The target was pathogenesis-related protein 2 from Petroselinum crispum.

Target sequence: MGAVTTDVEVASSVPAQTIYKGFLLDMDNIIPKVLPQAIKSIEIISGDGGAGTIKKVTLGEVSQFTVVKQRIDEIDAEALKYSYSIIEGDLLLGIIESITSKFTVVPTDGGCIVKNTTIYTPIGDAVIPEENVKEATEQSGMVFKAIEAYLLANPGAY

Starting minibinder sequence: SIRARVEQRGDTLTITVTYGGEETEETVDVSSEEALIESLLERIERLSDLTIPLAFAQNPFYFFLLFRRRR

Structure prediction before any mutation:
Amino acid sequence: MGAVTTDVEVASSVPAQTIYKGFLLDMDNIIPKVLPQAIKSIEIISGDGGAGTIKKVTLGEVSQFTVVKQRIDEIDAEALKYSYSIIEGDLLLGIIESITSKFTVVPTDGGCIVKNTTIYTPIGDAVIPEENVKEATEQSGMVFKAIEAYLLANPGAY
Amino acid sequence: SIRARVEQRGDTLTITVTYGGEETEETVDVSSEEALIESLLERIERLSDLTIPLAFAQNPFYFFLLFRRRR
């Protein structure tokens, strides 16, 4: 019972700054561009794009979910850190209080390593289905690789 | 906790997940960006009612609230 935590590491040949700028800082544009059938749009509804900003994420036609609200929790460009939380929406299944995703991009000689910790916080004593979390974790890895492929095909975009 | 490592070798993406001391491996064809995206979209669409926990069905309080919303 209690919170469920995932840790993902992905090595990439794309430079750390390009991943940080494209995948994290510009996710509102790049993700719906690459994967519109999964994420239709990401729109700021409160804030200026910094910490505390609230976004409306509209999910695409293939998703069984419809809309969620995302809050930016931290942006630290010097440390290449970015974190956000899903705080409302049908994706939370009525049993999850929040899903927090924390990213750190670590430069390497050949590109970077992207480290992600995601924390699923239940409402009260609710039990979060770990099979759903495993599937979401695998899908997040595939999302990253789709964005990486786009960045490799479009050098200089970030 | 759940840990995952994502590795690409040539045209194959391998996602290794460690959970409860057990390790599982998923492979995905990434010979093109289109192949990867197609696989991802299929998995998103096929996130099935089978992954909706039977625990909702076994908890009468959650059952009445949650299954009414699903239609």
């Amino acid at each position: 019972m209690g919170a469920v935590t995932t840790d993902v590491e992905v090595a990439s040949s794309v430079p750390a700054q390009t991943i940080y700028k494209g995948f994290l800082l510009d996710m509102d544009n790049i993700i719906p561009k690459v994967l519109p059938q999964a994420i239709k749009s990401i729109e700021i509804i409160s804030g200026d794009g910094g910490a505390g900003t609230i976004k409306k994420v509209t999910l695409g036609e293939v998703s069984q979910f419809t809309v969620v609200k995302q809050r930016i929790d931290e942006i630290d460009a010097e440390a290449l850190k970015y974190s956000y939380s899903i705080i409302e929406g049908d994706l939370l299944l009525g049993i999850i209080e929040s899903i927090t995703s924390k990213f750190t991009v670590v430069p390497t000689d050949g590109g970077c390593i992207v480290k992600n910790t995601t924390i699923y916080t239940p409402i009260g004593d609710a039990v979060i289905p770990e099979e759903n979390v495993k599937e979401a974790t695998e899908q997040s890895g595939m999302v990253f690789k789709a964005i990486e492929a786009y960045l490799l095909a479009n050098p200089g975009a970030y | 906790s759940i840990r995952a490592r994502v590795e690409q070798r040539g045209d194959t993406l391998t996602i290794t997940v460690t959970y409860g001391g057990e390790e599982t491996e998923e492979t995905v064809d990434v010979s093109s960006e289109e192949a990867l995206i197609e696989s991802l979209l299929e998995r998103i669409e096929r996130l099935s009612d089978l992954t909706i926990p039977l625990a909702f069905a076994q908890n009468p309080f959650y059952f009445f609230l949650l299954f009414r919303r699903r239609r």

All structures and effects on binding were computed rather than measured, each outcome reflecting how a predicted interface was judged.

The first mutant changed binder Arg3 to Thr, Val6 to Asp and Ile15 to Trp. Arg3 had grazed target Asp7, Val6 had paired its backbone with target Glu9, and Ile15 had rested on target Glu138. If tested, this mutant was expected to come out far behind the parent sequence. Asp6 formed a salt bridge with target Lys145 but lost the Glu9 pairing, while Trp15 lay between the target's strand and helix. The binder shifted, and disturbed strand pairing may have outweighed the added contacts.

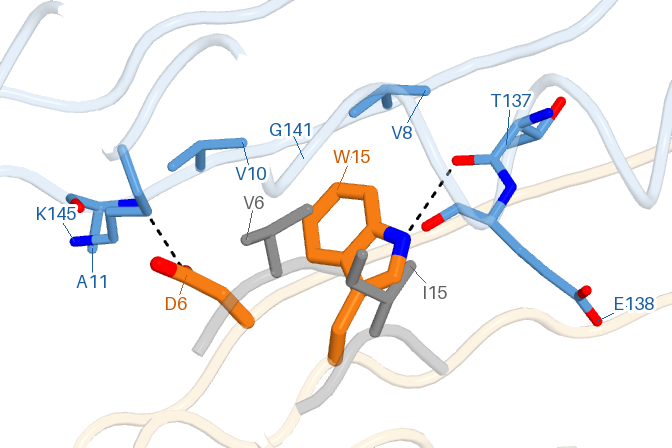
Ile15 to Trp and Val6 to Asp, with old side chains gray, new ones orange, and target residues including Val10, Glu138 and Lys145 blue. Here and below, any dashes link polar atoms that lie close in one sampled model; only those that persist from model to model count as bonds in the text.

The next mutations were Ala4 to Pro, Gln8 to Glu, Ile44 to Phe and Phe56 to Leu. Ala4 had made backbone hydrogen bonds with target Asp7 and Glu9, and Ile44 had touched target Val62 and Ser63. The computed verdict was reduced binding. The binder docked differently, with none of those contacts at either position. Proline lacks an amide hydrogen and plausibly interrupted the strand pairing, although its effect was not isolated.

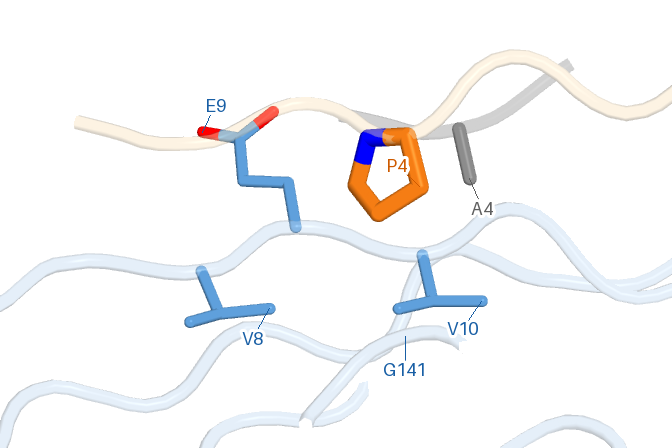
Ala4 to Pro near target Val8, Glu9, Val10 and Gly141, with the old binder laid onto the new pose.

Another mutant combined Ile2 to Phe, Arg3 to Glu, Thr51 to Gln and Pro53 to Tyr. Only Ile2 had been well engaged, pairing with target Thr5 and Asp7 and lying against Val133 and Lys134. Binding probably deteriorated, according to the prediction. Phe2 kept those contacts and Tyr53 reached target Phe65 and Leu91, but the binder shifted and its first helix left target Leu35. The contacts did not single out a cause.

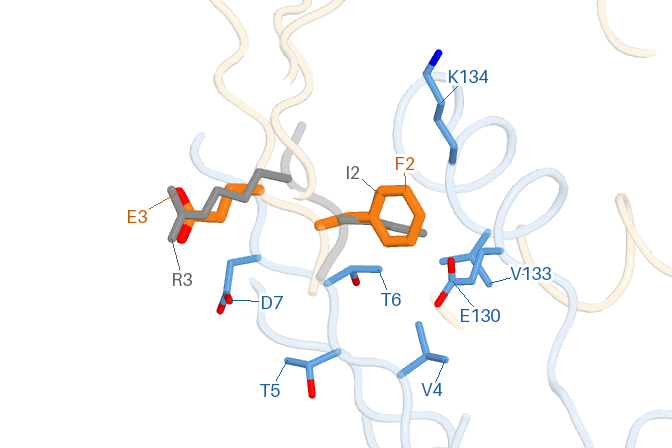
Ile2 to Phe and Arg3 to Glu near target Thr5, Asp7, Val133 and Lys134.

Ile2 to Gln was then joined by Leu13 to Trp, Ser39 to Tyr and Thr51 to Tyr. Ile2 had sat against target Thr6, Val133 and Lys134, and Leu13 against target Lys145. The modelled association was far weaker than in the parent sequence. No reliable placement emerged, so any harm from losing a hydrophobic contact or adding three large rings remained conjecture.

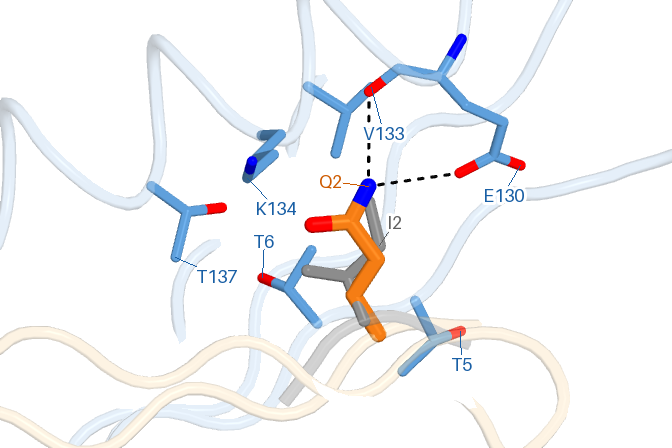
Ile2 to Gln with target Thr5, Thr6, Val133 and Lys134.

Gln8 to Glu, Ile44 to Leu and Phe63 to Trp came next. Gln8 had brushed target Lys145 and Glu148, Ile44 had met target Val62 and Ser63, and Phe63 had lacked a steady partner. In essence, the mutations pushed predicted binding downward. Glu8 formed a salt bridge with target Lys145 but also approached the negative Glu148, which may have offset the attraction. Leu44 traded the old contacts for target Ala38 and Gln139.

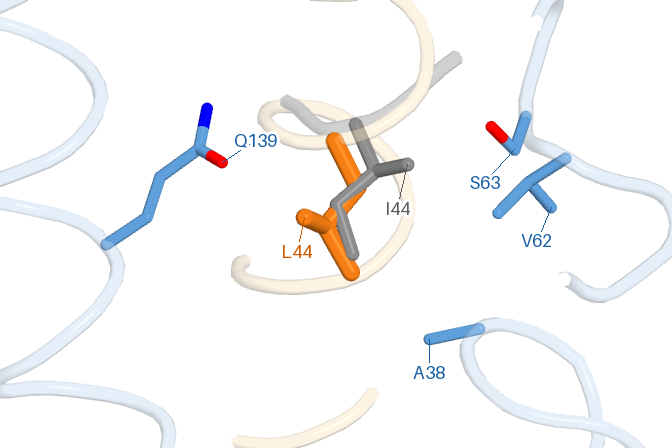
Ile44 to Leu among target Ala38, Val62, Ser63 and Gln139.

The single mutant Val17 to Gln was built from the parent sequence, in which the valine lay against target Lys134 and Glu138. It was predicted to be the weaker binder. Gln17 nevertheless hydrogen-bonded to both residues. Those bonds perhaps failed to repay the cost of ordering a long, flexible side chain in place of a short, beta-branched one suited to a strand.

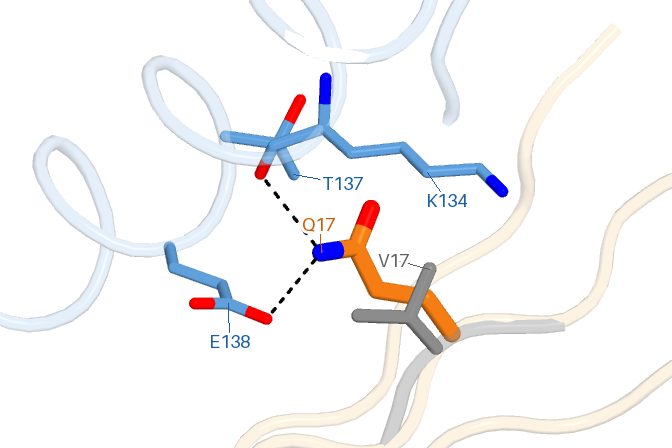
Val17 to Gln beside target Lys134, Thr137 and Glu138.

The following mutant carried Tyr19 to Asn, Leu36 to Ile and Leu41 to Phe. Tyr19 had hydrogen-bonded to target Glu130, Leu36 had touched target Met142, Lys145 and Ala146, and Leu41 had met target Gln37 and Ala38. In a test, it would be expected to trail the parent sequence. Asn19 kept the hydrogen bond without the ring's packing, Ile36 lost target Met142, and Phe41 exchanged target Ala38 for Val62. Thinner packing was a possible cause.

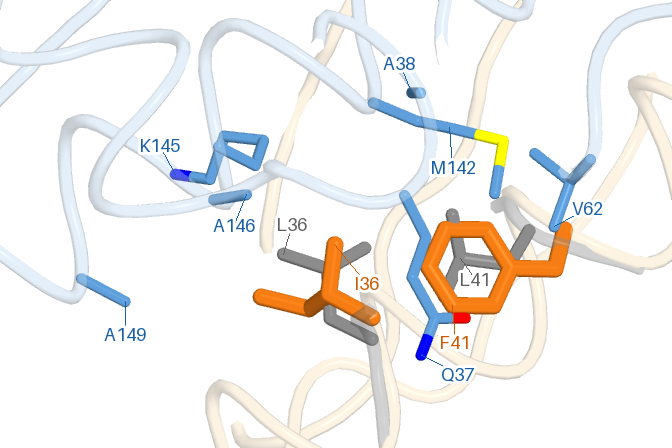
Leu36 to Ile and Leu41 to Phe with target Gln37, Val62, Met142 and Ala146.

Val6 to Ile, Gln8 to Leu, Leu13 to Ile and Ile44 to Ser were made together. The first three residues had lain near target Lys145, and Ile44 against target Val62 and Ser63. The predicted verdict was greatly reduced binding. The binder could not be positioned with confidence, leaving no contacts to explain the loss.

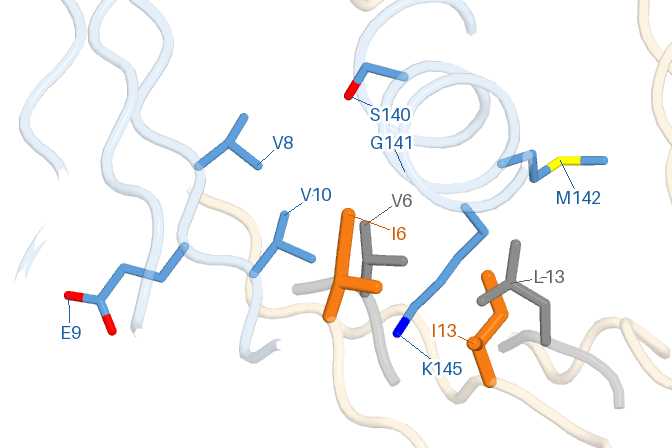
Val6 to Ile and Leu13 to Ile with target Glu9, Val10, Met142 and Lys145.

Leu47 to Met, Ser48 to Asp and Pro53 to Ala altered the binder's second helix and the loop before it. Only Leu47 had held a steady contact, with target Glu135. By the prediction, binding probably improved, and this mutant became the parent sequence. Ala53 settled against target Phe65 and Leu93, and the binder shifted so that its Val6 also paired with target Ala11. Removing a proline may have helped the helix to seat, though the three effects were not separated.

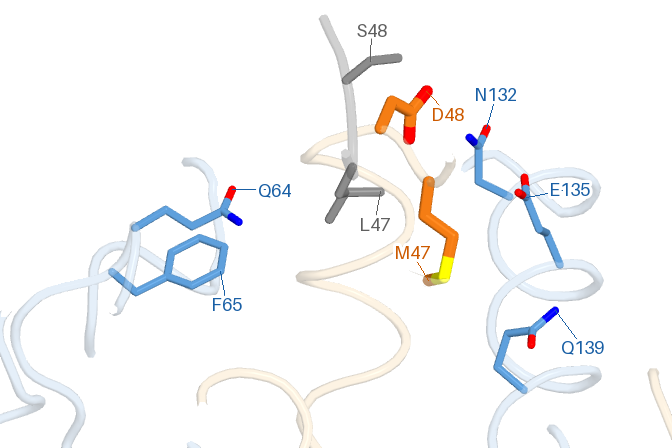
Leu47 to Met and Ser48 to Asp near target Asn132, Glu135 and Gln139.

The new parent sequence received Asp49 to Ala, Ala57 to Leu, Leu66 to Met and Arg68 to Asn. Asp49 had touched target Gln64, while the Ala57 backbone had hydrogen-bonded to target Tyr84 and Ser101. The computed association was about as strong as before, and the mutations were not kept. Leu57 reached target Ile86, Leu91, Leu92 and Tyr120 but lost the Ser101 bond, suggesting that gains and losses cancelled.

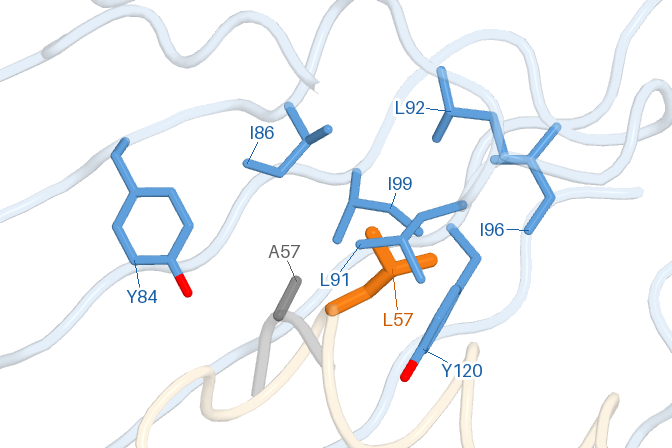
Ala57 to Leu among target Tyr84, Ile86, Leu91 and Tyr120.

Ala57 to Leu was also made alone, replacing a residue that touched target Ile99 in addition to making its two backbone bonds. It moved predicted binding essentially nowhere and was set aside. The leucine again met the hydrophobic cluster around target Leu91, but both hydrogen bonds disappeared. Extra packing apparently only compensated for the lost polar contacts.

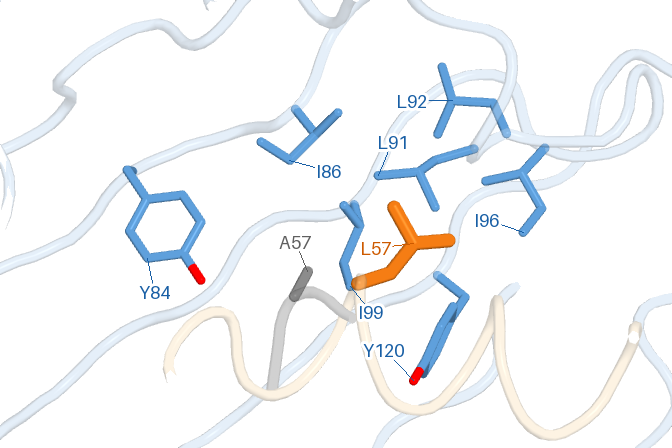
Ala57 to Leu alone, with target Tyr84, Leu91, Leu92 and Ile99.

A mutant with Ala4 to Val, Arg5 to Ile, Ser39 to Ala and Phe56 to Leu was built from the same parent sequence. Ala4 had paired with target Asp7 and Glu9, and Phe56 had come to lie on target Phe65 and Leu91. It was predicted to be a slightly stronger binder and was carried forward. Unlike proline, Val4 preserved the pairing, and it also reached target Thr137, while Leu56 retained only target Leu91. Valine's preference for strands may have contributed.

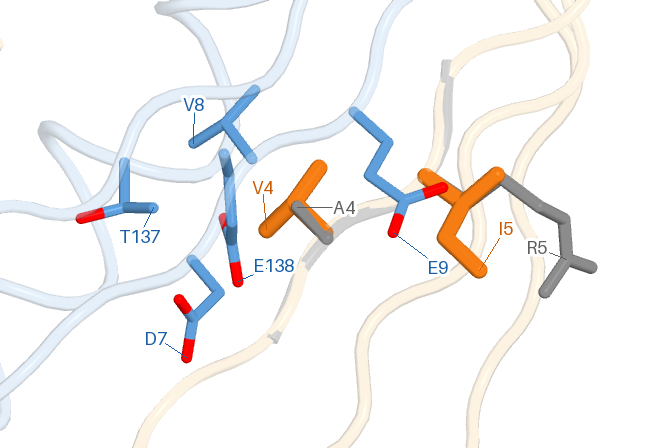
Ala4 to Val and Arg5 to Ile beside target Asp7, Glu9 and Thr137.

Next came Val17 to Thr, Phe61 to Ala, Tyr62 to Met and Phe67 to Tyr. Val17 had touched target Glu138, Phe61 target Phe23, Met27, Phe144 and Ile147, Tyr62 the target helix around Ser140, and Phe67 target Leu35 and Gln37. If tested, the mutant was expected to come out ahead of the parent sequence, which it replaced. Thr17 hydrogen-bonded to target Glu138, as glutamine had, but retained valine's branched shape. Tyr67 added target Val62. Ala61 and Met62 made fewer contacts than their predecessors, so relief of crowding was possible, but no single mutation could be credited.

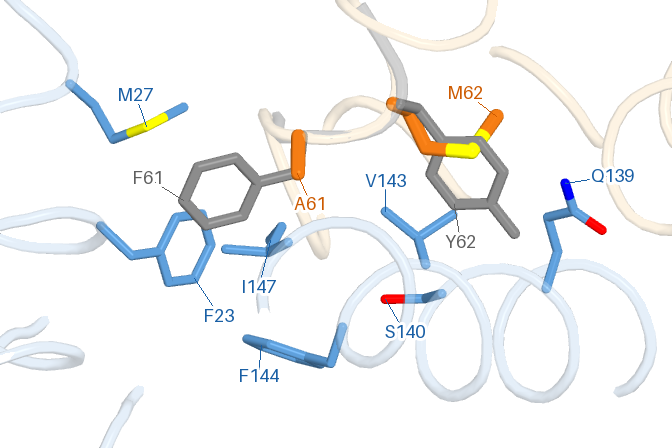
Phe61 to Ala and Tyr62 to Met among target Phe23, Gln139, Val143 and Ile147.

Arg43 to Met, Ile44 to Leu and Asp49 to Thr followed. Arg43 had formed a salt bridge with target Glu138 and a hydrogen bond with Gln139, while Asp49 had bonded to target Gln64. The computed verdict was slightly reduced binding. Thr49 kept its bond and Leu44 remained peripheral, but Met43 offered only packing. Losing the positive partner of target Glu138 was a plausible cost.

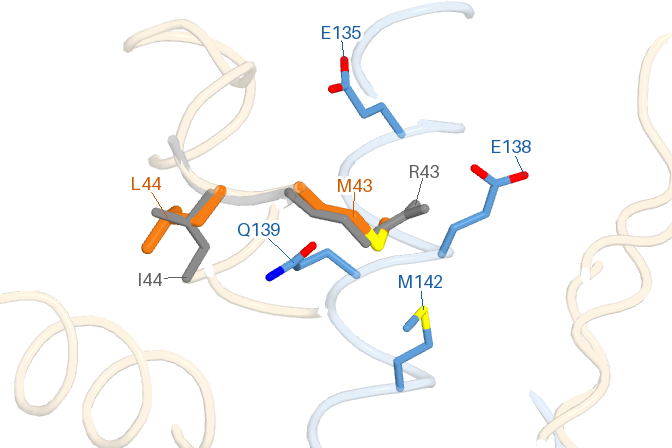
Arg43 to Met and Ile44 to Leu near target Glu138, Gln139 and Met142.

Another mutant contained Asp49 to Ser, Asn59 to Val and Arg70 to Ile. Asp49 had hydrogen-bonded to target Gln64, Asn59 had bonded to both backbone and side chain of target Ser140, and Arg70 had skimmed target Val62. In the model, binding probably deteriorated. Val59 gained target Phe23 and Val143, and Ile70 leaned on target Val62, but the hydrogen bonds vanished. Nonpolar contact seemed a poor substitute for them.

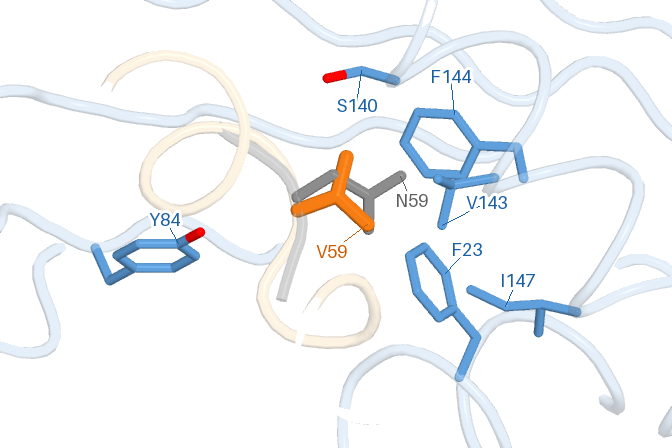
Asn59 to Val among target Phe23, Ser140, Val143 and Phe144.

Phe63 to Leu changed one residue of the binder's third helix, where the ring had contacted target Ala38, Ile39 and Leu59. The predicted association was stronger than in the parent sequence, and the mutation was kept. Leu63 lay against target Ile31 and Ile39, binder Phe64 gained target Ala146, and binder Tyr67 hydrogen-bonded to the backbone of target Pro36. The smaller side chain probably let its neighbors settle more favorably.

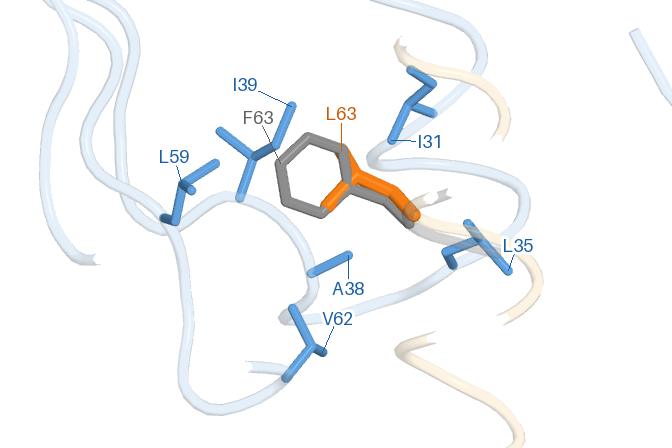
Phe63 to Leu among target Ile31, Ala38, Ile39 and Leu59.

Leu13 to Met, Glu33 to Leu, Leu36 to Met and Gln58 to Phe were then introduced. The first three residues had lined the target helix from Met142 to Ala149, while Gln58 had hydrogen-bonded to target Tyr120, Thr137 and Ser140. Overall, the mutations pushed predicted binding downward. Phe58 touched target Phe103, Asn116 and Ser140, but its ring could not replace the amide's hydrogen bonds, a likely though unisolated cause.

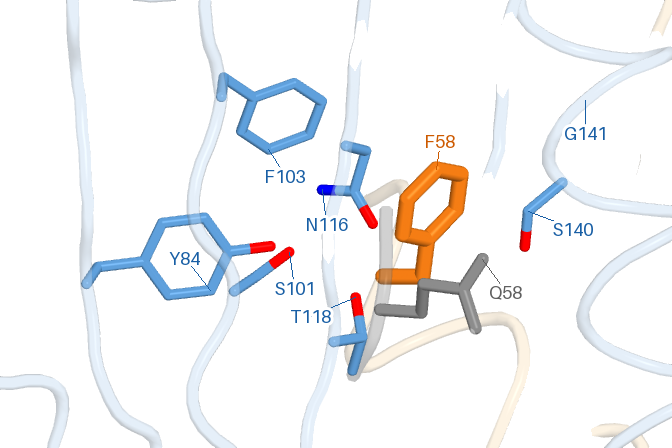
Gln58 to Phe among target Tyr84, Phe103, Asn116 and Ser140.

The best design was therefore the Phe63 to Leu mutant, which inherited Val4, Ile5, Thr17, Ala39, Met47, Asp48, Ala53, Leu56, Ala61, Met62 and Tyr67. Its interface was modelled with confidence, and it was predicted to bind far better than the starting design.

Final sequence: SIRVIVEQRGDTLTITTTYGGEETEETVDVSSEEALIEALLERIERMDDLTIALALAQNPAMLFLLYRRRR

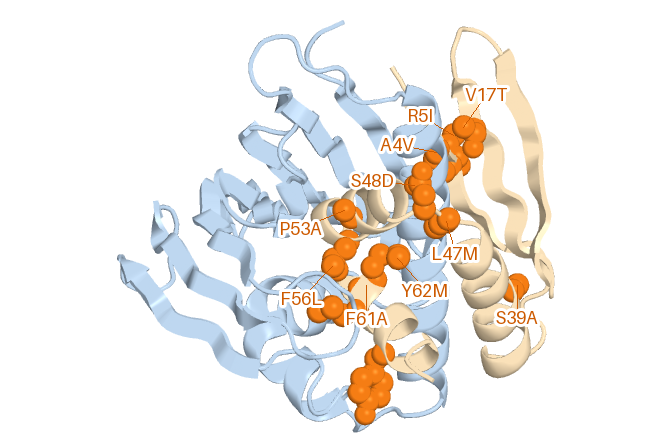
The whole final complex, with the target pale blue, the binder pale orange and side chains that differ from the start as orange spheres.

The predictions favored a binder whose positions 2, 4 and 6 paired backbones with the target strand from Thr5 to Ala11, using compact, branched hydrophobic residues. Along the target helix, they favored binder Thr17 and Arg43 as partners for Glu138, with leucines at binder positions 13, 36 and 40 covering target Met142 to Ala146. Polar residues were preferred at binder positions 49, 58 and 59, bonding to target Gln64, Tyr120, Thr137 and Ser140. The target's hydrophobic surfaces were served by modest side chains: binder Ala53 and Leu56 near target Leu91, Ala61 near target Phe23, and Leu63 near target Ile31 and Ile39. Only the gain from Leu63 was shown in isolation.

The predictions disfavored glutamine at binder position 17 and gave no reward for leucine at 57. Less certainly, because the mutations came in groups, they argued against proline or aspartate at the strand-pairing positions, tryptophan at 13 or 15, and exchanging the hydrogen-bonding side chains at 43, 58 and 59 for hydrophobic ones.